# Fitting a minibinder to a cyanobacterial UPF0102 protein

On one side of Cyagr_0458, a UPF0102 protein from Cyanophyceae, strands and a neighbouring helix form a patch of leucine, valine and tryptophan side chains, bordered by charged residues. This was the surface covered by a helical minibinder of 91 residues. The structures and binding outcomes described here all came from computation, with no experiment behind them.

Target sequence: MAPGPARCRSAAQRDGAWAEQRVLRLLRLRGWELLERNWRCRWGELDLIVRKPGRLLLVEVKGRRAGSLDGSGTAALRWQKRRRLARAWDCWLAAHPRWQRTPVEQVAALVPLPPARAPVRWVRLGD

Starting binder: MREDDRRRLAELRRERSGADDLEAKFALVRELAELAARVGLEGPARRYDGERRRVAASVPENGDIDQFIEASARASRAFRELFRIVERRLA

The two are predicted to dock like this:
């Protein structure tokens, strides 16, 4: 017996993986080293954690198609997502105590999905 | 030092907490510099609006994360420093 309508999950999984890989390449080109990828806890998940000496960057990756109907910009959804991110970050730090005193910056990477060719757009979270 | 100016300063403080992207941060520095000039702080107004313009000119559109982080930090620092100066003026 085949699982349910896998077509939608496969497309979304490909888009997410593609966007994440694009962001990771850009970060590595700028000297950021990958520390954690797709880390999960009961409160949420963290897409990318990267480092430079004395610095951590928590990167949320959002792929966007032209003309897509999504709720990514609504204030209520952003507030709920930021709370889950904060809880997940606290969980990650509890599991990795060597990093508890290292400054962290939180950003989102808005990644245009094919066929769009626009650059990645950065948004700083939690300023 | 009118009550309208104090109200405007409080509004700018509130708006800063929701300013996530560079354009929003730049707009806040510009508007704060306009307020500073109105309350007689022309020197600081020119200094910090000049810093805003220099930061804006330094950022490429190509998604360079390090330049974004640096520009965001400089814009936030300019806002905080000018805010304190205006706040003292209006105290």
């Amino acid at each position: 017996m085949a699982p349910g309508p896998a077509r939608c999950r496969s497309a979304a999984q490909r888009d997410g993986a593609w966007a994440e890989q694009r962001v990771l390449r850009l970060l590595r080109l700028r000297g950021w080293e990958l520390l954690e990828r797709n880390w999960r806890c009961r409160w949420g998940e963290l897409d990318l954690i990267v480092r430079k000496p004395g610095r951590l960057l928590l990167v949320e990756v959002k792929g966007r198609r032209a003309g897509s109907l999504d709720g990514s910009g609504t204030a209520a959804l952003r507030w709920q997502k930021r709370r889950r991110l904060a809880r997940a970050w606290d969980c990650w730090l509890a599991a990795h105590p060597r990093w508890q005193r290292t400054p962290v910056e939180q950003v989102a990477a808005l990644v245009p999905l094919p066929p769009a060719r626009a650059p990645v757009r950065w948004v700083r979270l939690g300023d | 030092m009118r009550e309208d100016d104090r109200r405007r300063l409080a509004e700018l403080r509130r708006e800063r907490s929701g300013a996530d992207d560079l354009e929003a941060k730049f707009a806040l520095v510009r508007e704060l510099a306009e307020l500073a000039a109105r309350v007689g702080l022309e020197g600081p107004a020119r200094r910090y609006d000049g810093e805003r313009r220099r930061v804006a000119a330094s950022v490429p559109e190509n998604g360079d994360i390090d330049q974004f982080i640096e520009a965001s930090a400089r814009a936030s620092r300019a806002f905080r420093e000018l805010f304190r100066i205006v706040e003292r003026r209006l105290a």

In the starting model, the binder's helix 4 lay across target residues L27, L57, V107 and W122, while the loop after helix 1 ran alongside target V123 and R124. Each trial made one or two substitutions in the best design so far and was compared with it.

## Helix 4 and the target strand

Trial 1 made the substitution S72N in helix 4, where the serine only grazed target R124 and D127. The variant ranked higher and became the best design so far. The asparagine rested against R124 and formed a hydrogen bond with D127, suggesting that the longer polar side chain spanned a gap that serine could not.

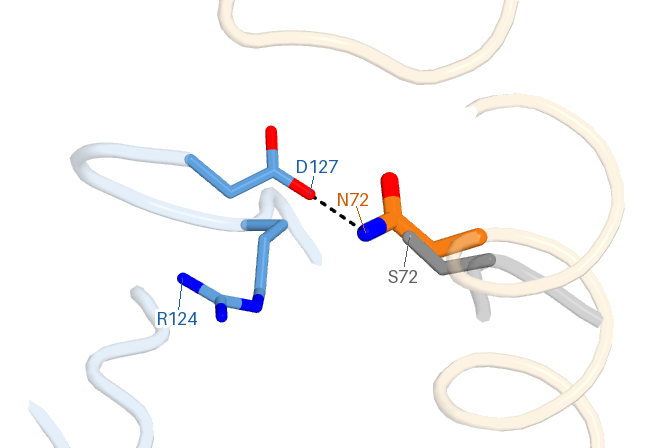
S72N beside target R124 and D127, with the old side chain in gray, the new one in orange and target residues in blue. Here and below, any dashes link polar atoms that lie close in one sampled model; some don't hold up in repeat predictions, and the text doesn't count them.

Trial 2 combined R16Y + F68Q. Binder R16, in helix 1, had formed a salt bridge with target D127, and F68, in helix 4, had lain against target W122, V123 and R124. By the model, this variant was far less likely to bind, and it was set aside. It could not be placed reliably on the target, so its contacts were unknown. Trading an aromatic ring for a polar amide may have spoiled the packing, but the arginine's charge went at the same time, and neither substitution could be blamed alone.

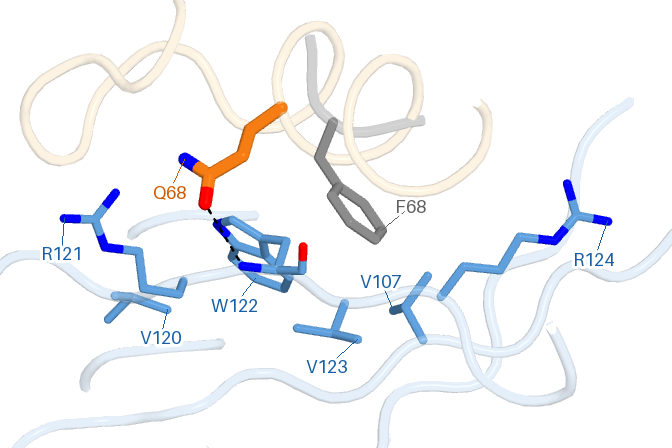
F68Q with target V107 and the stretch from V120 to R124.

## The loop leading into helix 4

In trial 3, G63P replaced a loop glycine that made a backbone hydrogen bond to target W122. The modelled interaction got stronger, and the proline was carried forward with N72. The contacts did not explain the gain: P63 only brushed W122, and binder N72 lost its hydrogen bond to target D127. Proline restricts backbone motion, so it may have held the loop in a suitable shape.

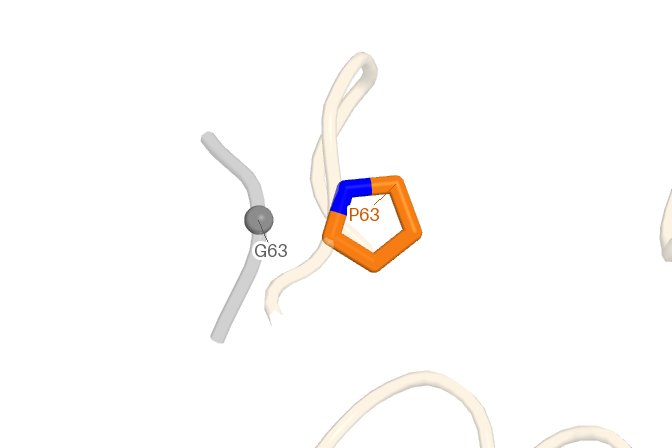
G63P, with the previous binder superimposed on the new pose.

Next door, binder D64 leaned on target R30 and formed a salt bridge with it. Trial 4 lengthened this side chain with D64E. The design ranked worse, so aspartate stayed. Glutamate kept both the packing and the salt bridge, leaving no obvious cause, although its extra flexibility may have made the same pairing more costly to hold.

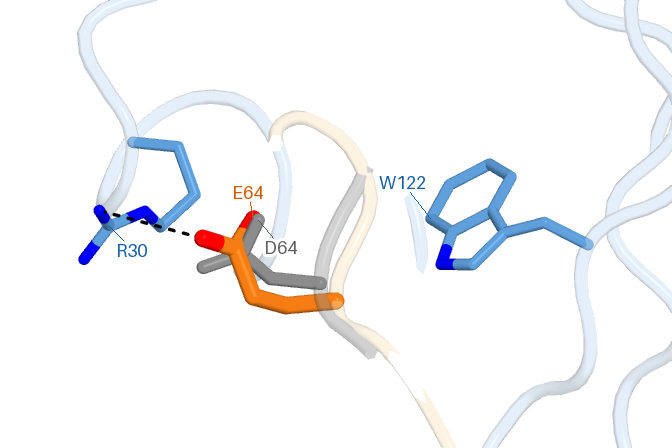
D64E near target R30 and W122.

## Charged positions around helices 1 and 2

Trial 5 paired D4S + K25R. Binder D4, in helix 1, had no consistent contact with the target, while K25, in helix 2, formed a salt bridge with target D127. The ranking hardly moved, and neither substitution was kept. S4 also lacked a steady partner, and R25 only skimmed target R124, G126 and D127. Elsewhere, binder F68 gained packing against target V107, as did binder I69 against target W32, which perhaps offset the missing salt bridge.

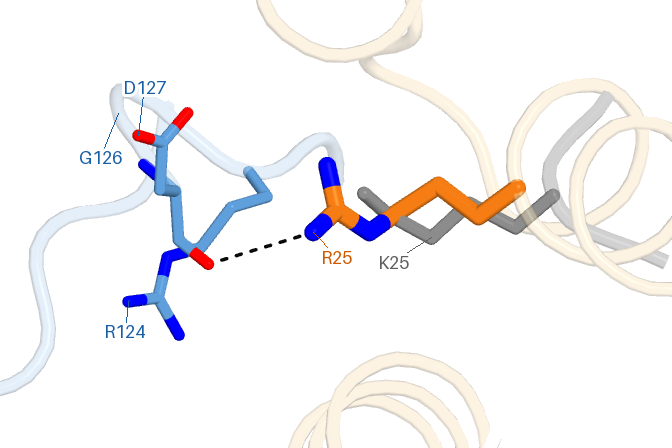
K25R alongside target R124, G126 and D127.

Trial 6 introduced D21A + E34R. The binder's loop residue D21 had formed a salt bridge with target R121 at the start, but by now made only glancing contact with R121 and V123. E34, in helix 2, had no regular partner on the target. The variant performed about the same in silico and was not adopted. A21 made similarly faint contacts and R34 found no lasting ones, so neither acid seemed to have been contributing much.

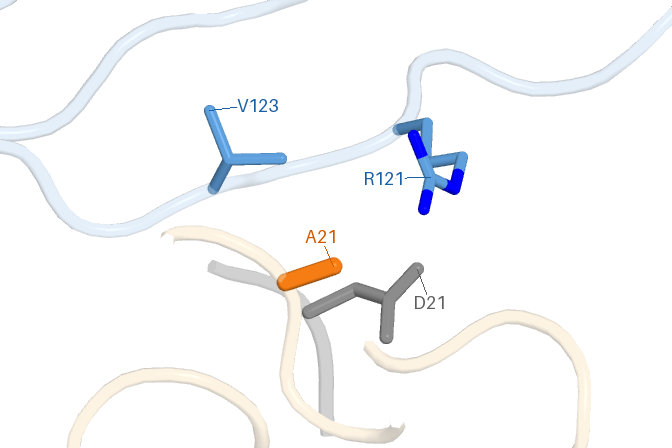
D21A near target R121 and V123.

## The hydrophobic patch and its rim

Trial 7 made F68L alone, replacing the binder ring that sat against target W122, V123 and R124. This design underperformed in silico, and phenylalanine was retained. Leucine reached the same residues, but the interface shifted around it. Binder D20 lost its backbone hydrogen bond with target R124, and binder N62 came away from target P119. In exchange, binder K25 gained a hydrogen bond to the backbone of target G126, and binder I69 met target W32. The broad, flat ring probably helped seat the binder in a way the smaller leucine could not.

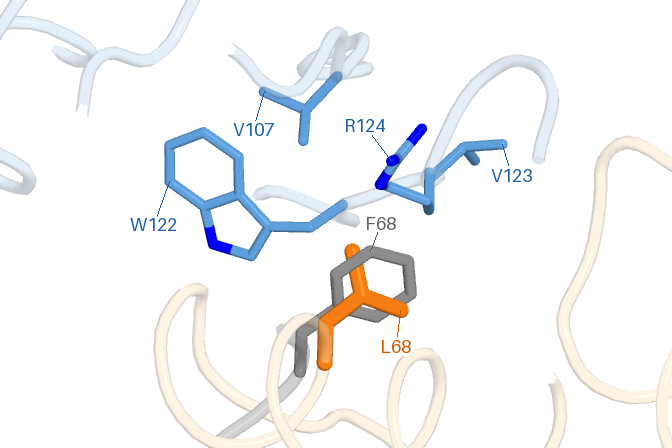
F68L among target V107, W122, V123 and R124.

Trial 8 brought together R16K + D64P. At this stage binder R16 was only in light contact with target D127, whereas binder D64 still held its salt bridge to target R30. The modelled interaction got weaker, and both substitutions were dropped. K16 brushed D127 much as arginine had, and P64 lay against R30 with no charge to offer it. Binder I69 picked up target E105, while binder N62 lost target P119. The missing salt bridge was a plausible cause, though the trial did not isolate it.

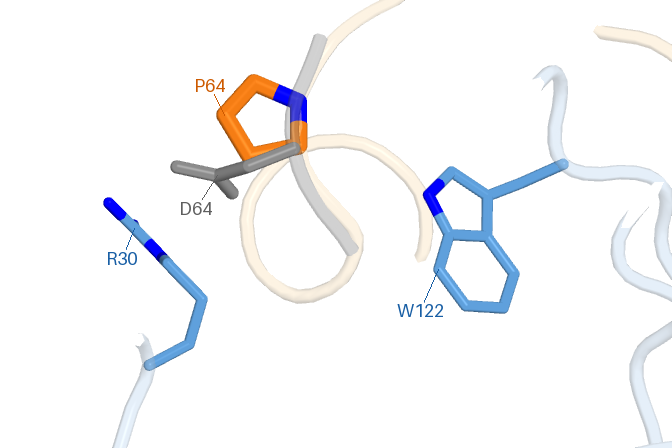
D64P beside target R30 and W122.

Binder I65, near the beginning of helix 4, nestled among target L27, R30, L57 and W122. Trial 9 exchanged it for its isomer with I65L. The variant ranked far lower and was discarded, with no dependable bound arrangement to inspect. Leucine is about as large and hydrophobic as isoleucine but branches one carbon farther from the backbone, so this pocket appeared to be selective for shape.

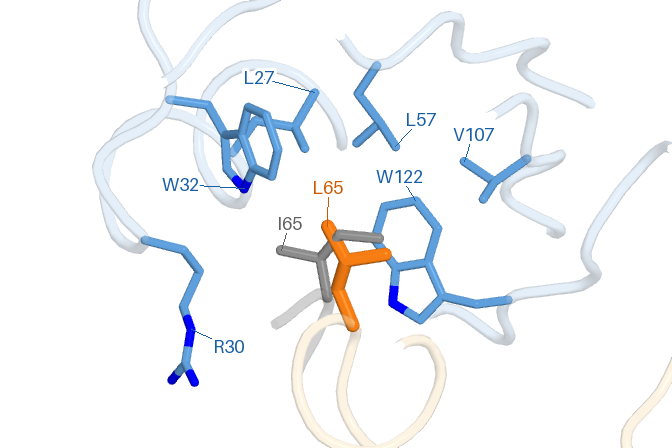
I65L surrounded by target L27, R30, W32, L57, V107 and W122.

## Along the target's C-terminal stretch

Trial 10 tested D20S in the loop after helix 1. The aspartate had formed a salt bridge with target R82, touched V123 and shared a backbone-to-backbone hydrogen bond with R124. By the model, the variant was about as likely to bind as before, and D20 stayed for the time being. Serine preserved only the backbone bond, which implied that the aspartate's other contacts brought little net benefit.

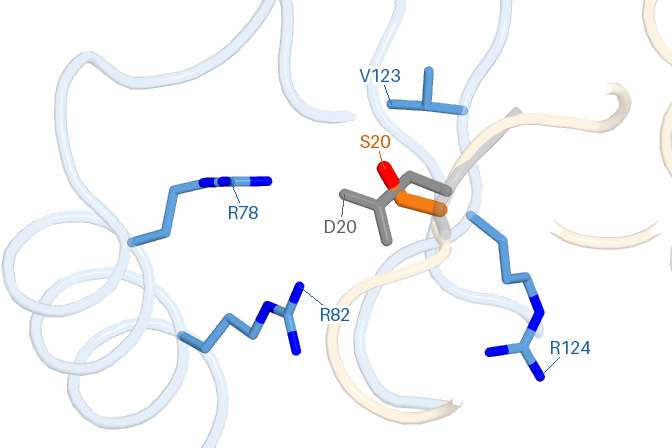
D20S with target R78, R82, V123 and R124.

In trial 11, K25R was made on its own, again replacing the binder lysine paired with target D127. The design ranked about level with the best so far and was not taken up. This time arginine maintained the salt bridge, and binder F68 added contact with target V107. Either positive side chain seemed acceptable here.

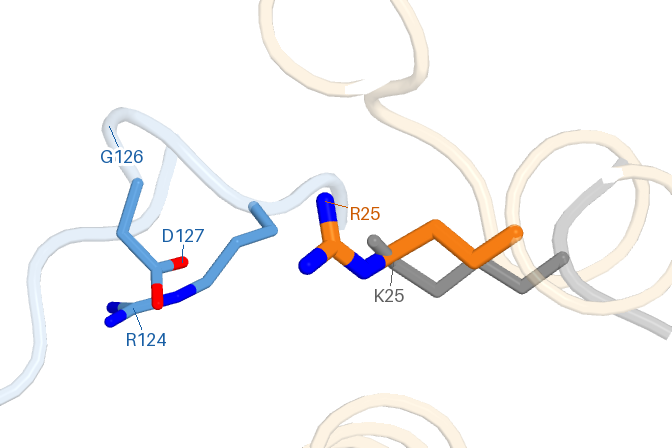
K25R as a single substitution, near target R124, G126 and D127.

## Around target R30

Trial 12 reversed a charge with D64K, at the binder position that lay against target R30 and formed a salt bridge with it. The modelled interaction became far weaker, and the lysine was rejected. K64 still touched R30, but the salt bridge was gone. Placing two positive groups together likely explained why this variant fell further than those carrying glutamate or proline.

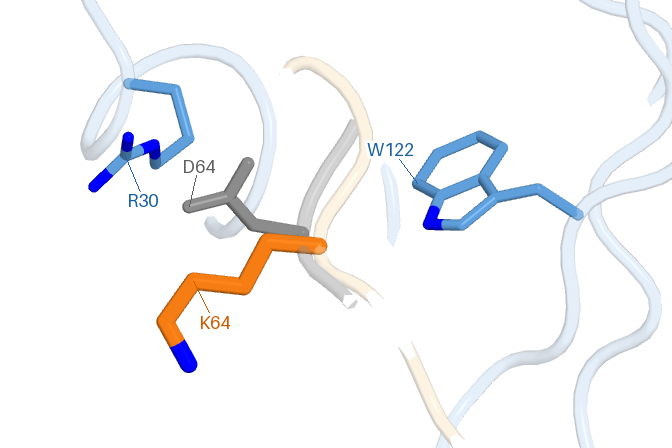
D64K next to target R30 and W122.

Trial 13 made I65R, replacing the binder isoleucine lodged between target L27, R30, L57 and W122. It underperformed by a wide margin in silico, leaving the best design so far unchanged. No trustworthy pose emerged. A long, charged side chain was presumably a poor fit for a largely hydrophobic pocket that had not even accommodated leucine, particularly with the target's own arginine at its edge.

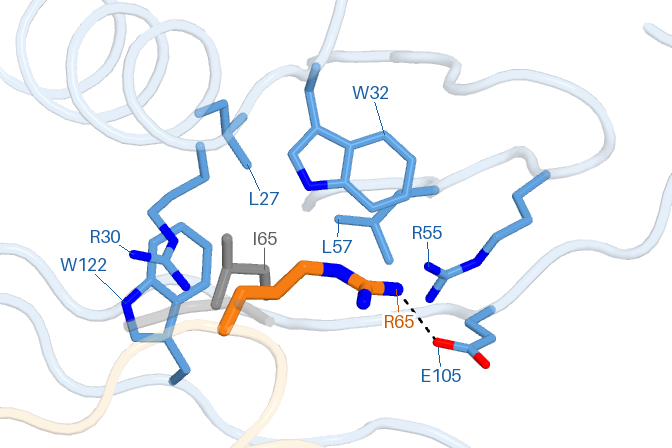
I65R with nearby target residues including L27, R30, L57 and W122.

## Helix 4 and the end of helix 1

Trial 14 combined D20G + I69L. Binder D20 had contacted target R82, V123 and the backbone of R124, while I69, in helix 4, had rested on target L57. The pair outperformed the best design so far in silico, and both substitutions were carried forward. G20 kept just the backbone hydrogen bond, and L69 reached target W32 as well as L57. Fuller hydrophobic packing was a reasonable explanation, but glycine might also have eased the loop's geometry, and neither substitution was tested alone.

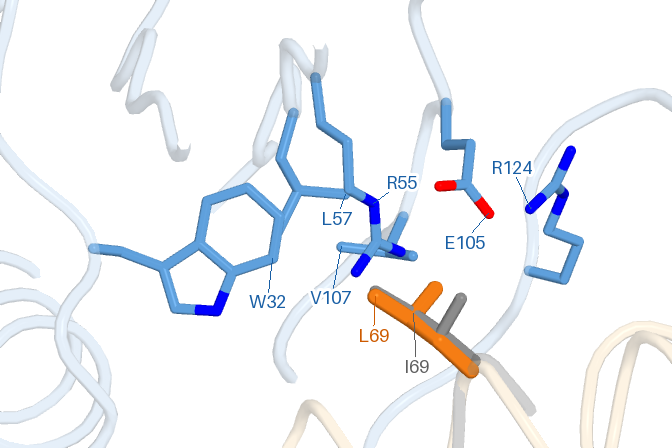
I69L with surrounding target residues including W32, L57 and V107.

Trial 15 put an acid back into that loop with G20E, where glycine's only link was the backbone bond to target R124. The modelled interaction was essentially unchanged, so glycine remained. E20 preserved the bond and lay against target V123 and L125. New hydrogen bonds joined binder A19 and K25 to the backbones of target G126 and R124, respectively, while binder N72 lost its packing on R124. As with serine, the side chain at position 20 appeared to matter little.

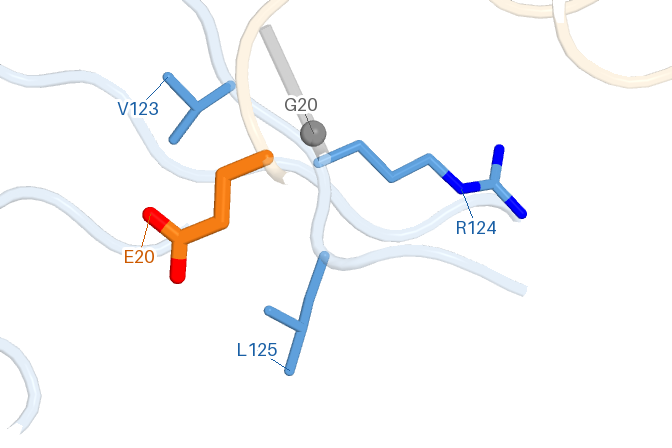
G20E along target V123, R124 and L125.

Trial 16 placed a large aromatic residue in helix 1 with S17W, where serine had only just reached target R82. The variant ranked about the same and was not kept. W17 settled against target W79 and made a backbone hydrogen bond to R82. These added contacts brought no evident gain, possibly because they lay outside the main patch.

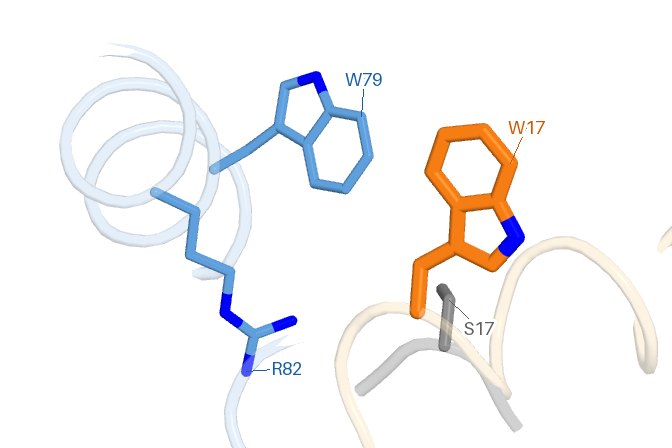
S17W beside target W79 and R82.

## What this surface wants from a binder

The best design overall came from trial 14 and carried D20G + G63P + I69L + S72N. It ranked far better than the start, and its interface was predicted with confidence.

Final binder: MREDDRRRLAELRRERSGAGDLEAKFALVRELAELAARVGLEGPARRYDGERRRVAASVPENPDIDQFLEANARASRAFRELFRIVERRLA

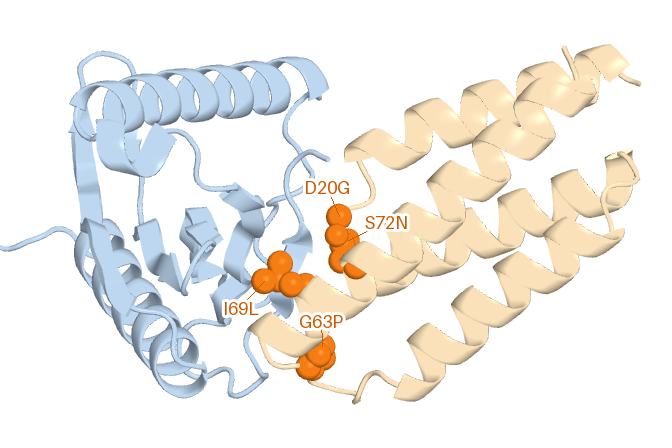
The final complex, with the target in pale blue, the binder in pale orange and side chains that differ from the start as orange spheres.

The predictions favored a closely fitted hydrophobic face on the binder's helix 4. That meant isoleucine at 65 against target L27, L57 and W122, and phenylalanine at 68 along target W122 to R124. Leucine at 69 covered target W32 and L57, although its benefit was seen only together with glycine at 20.

Around that face, they favored proline at binder position 63, asparagine at 72 beside target R124, and a short acid at 64 facing target R30. Binder D66, which was never varied, formed salt bridges with target R30 and K52 and a hydrogen bond with W32. Lysine or arginine at binder position 25 could pair with target D127, and position 20 made its backbone bond to target R124 with each side chain tried.

The changes to avoid, by these predictions, were a positive charge at 64 or 65, a differently branched side chain at 65, and loss of the ring at 68. Even conservative substitutions at these positions weakened the modelled interaction, whereas extra contacts around the end of helix 1 made little difference.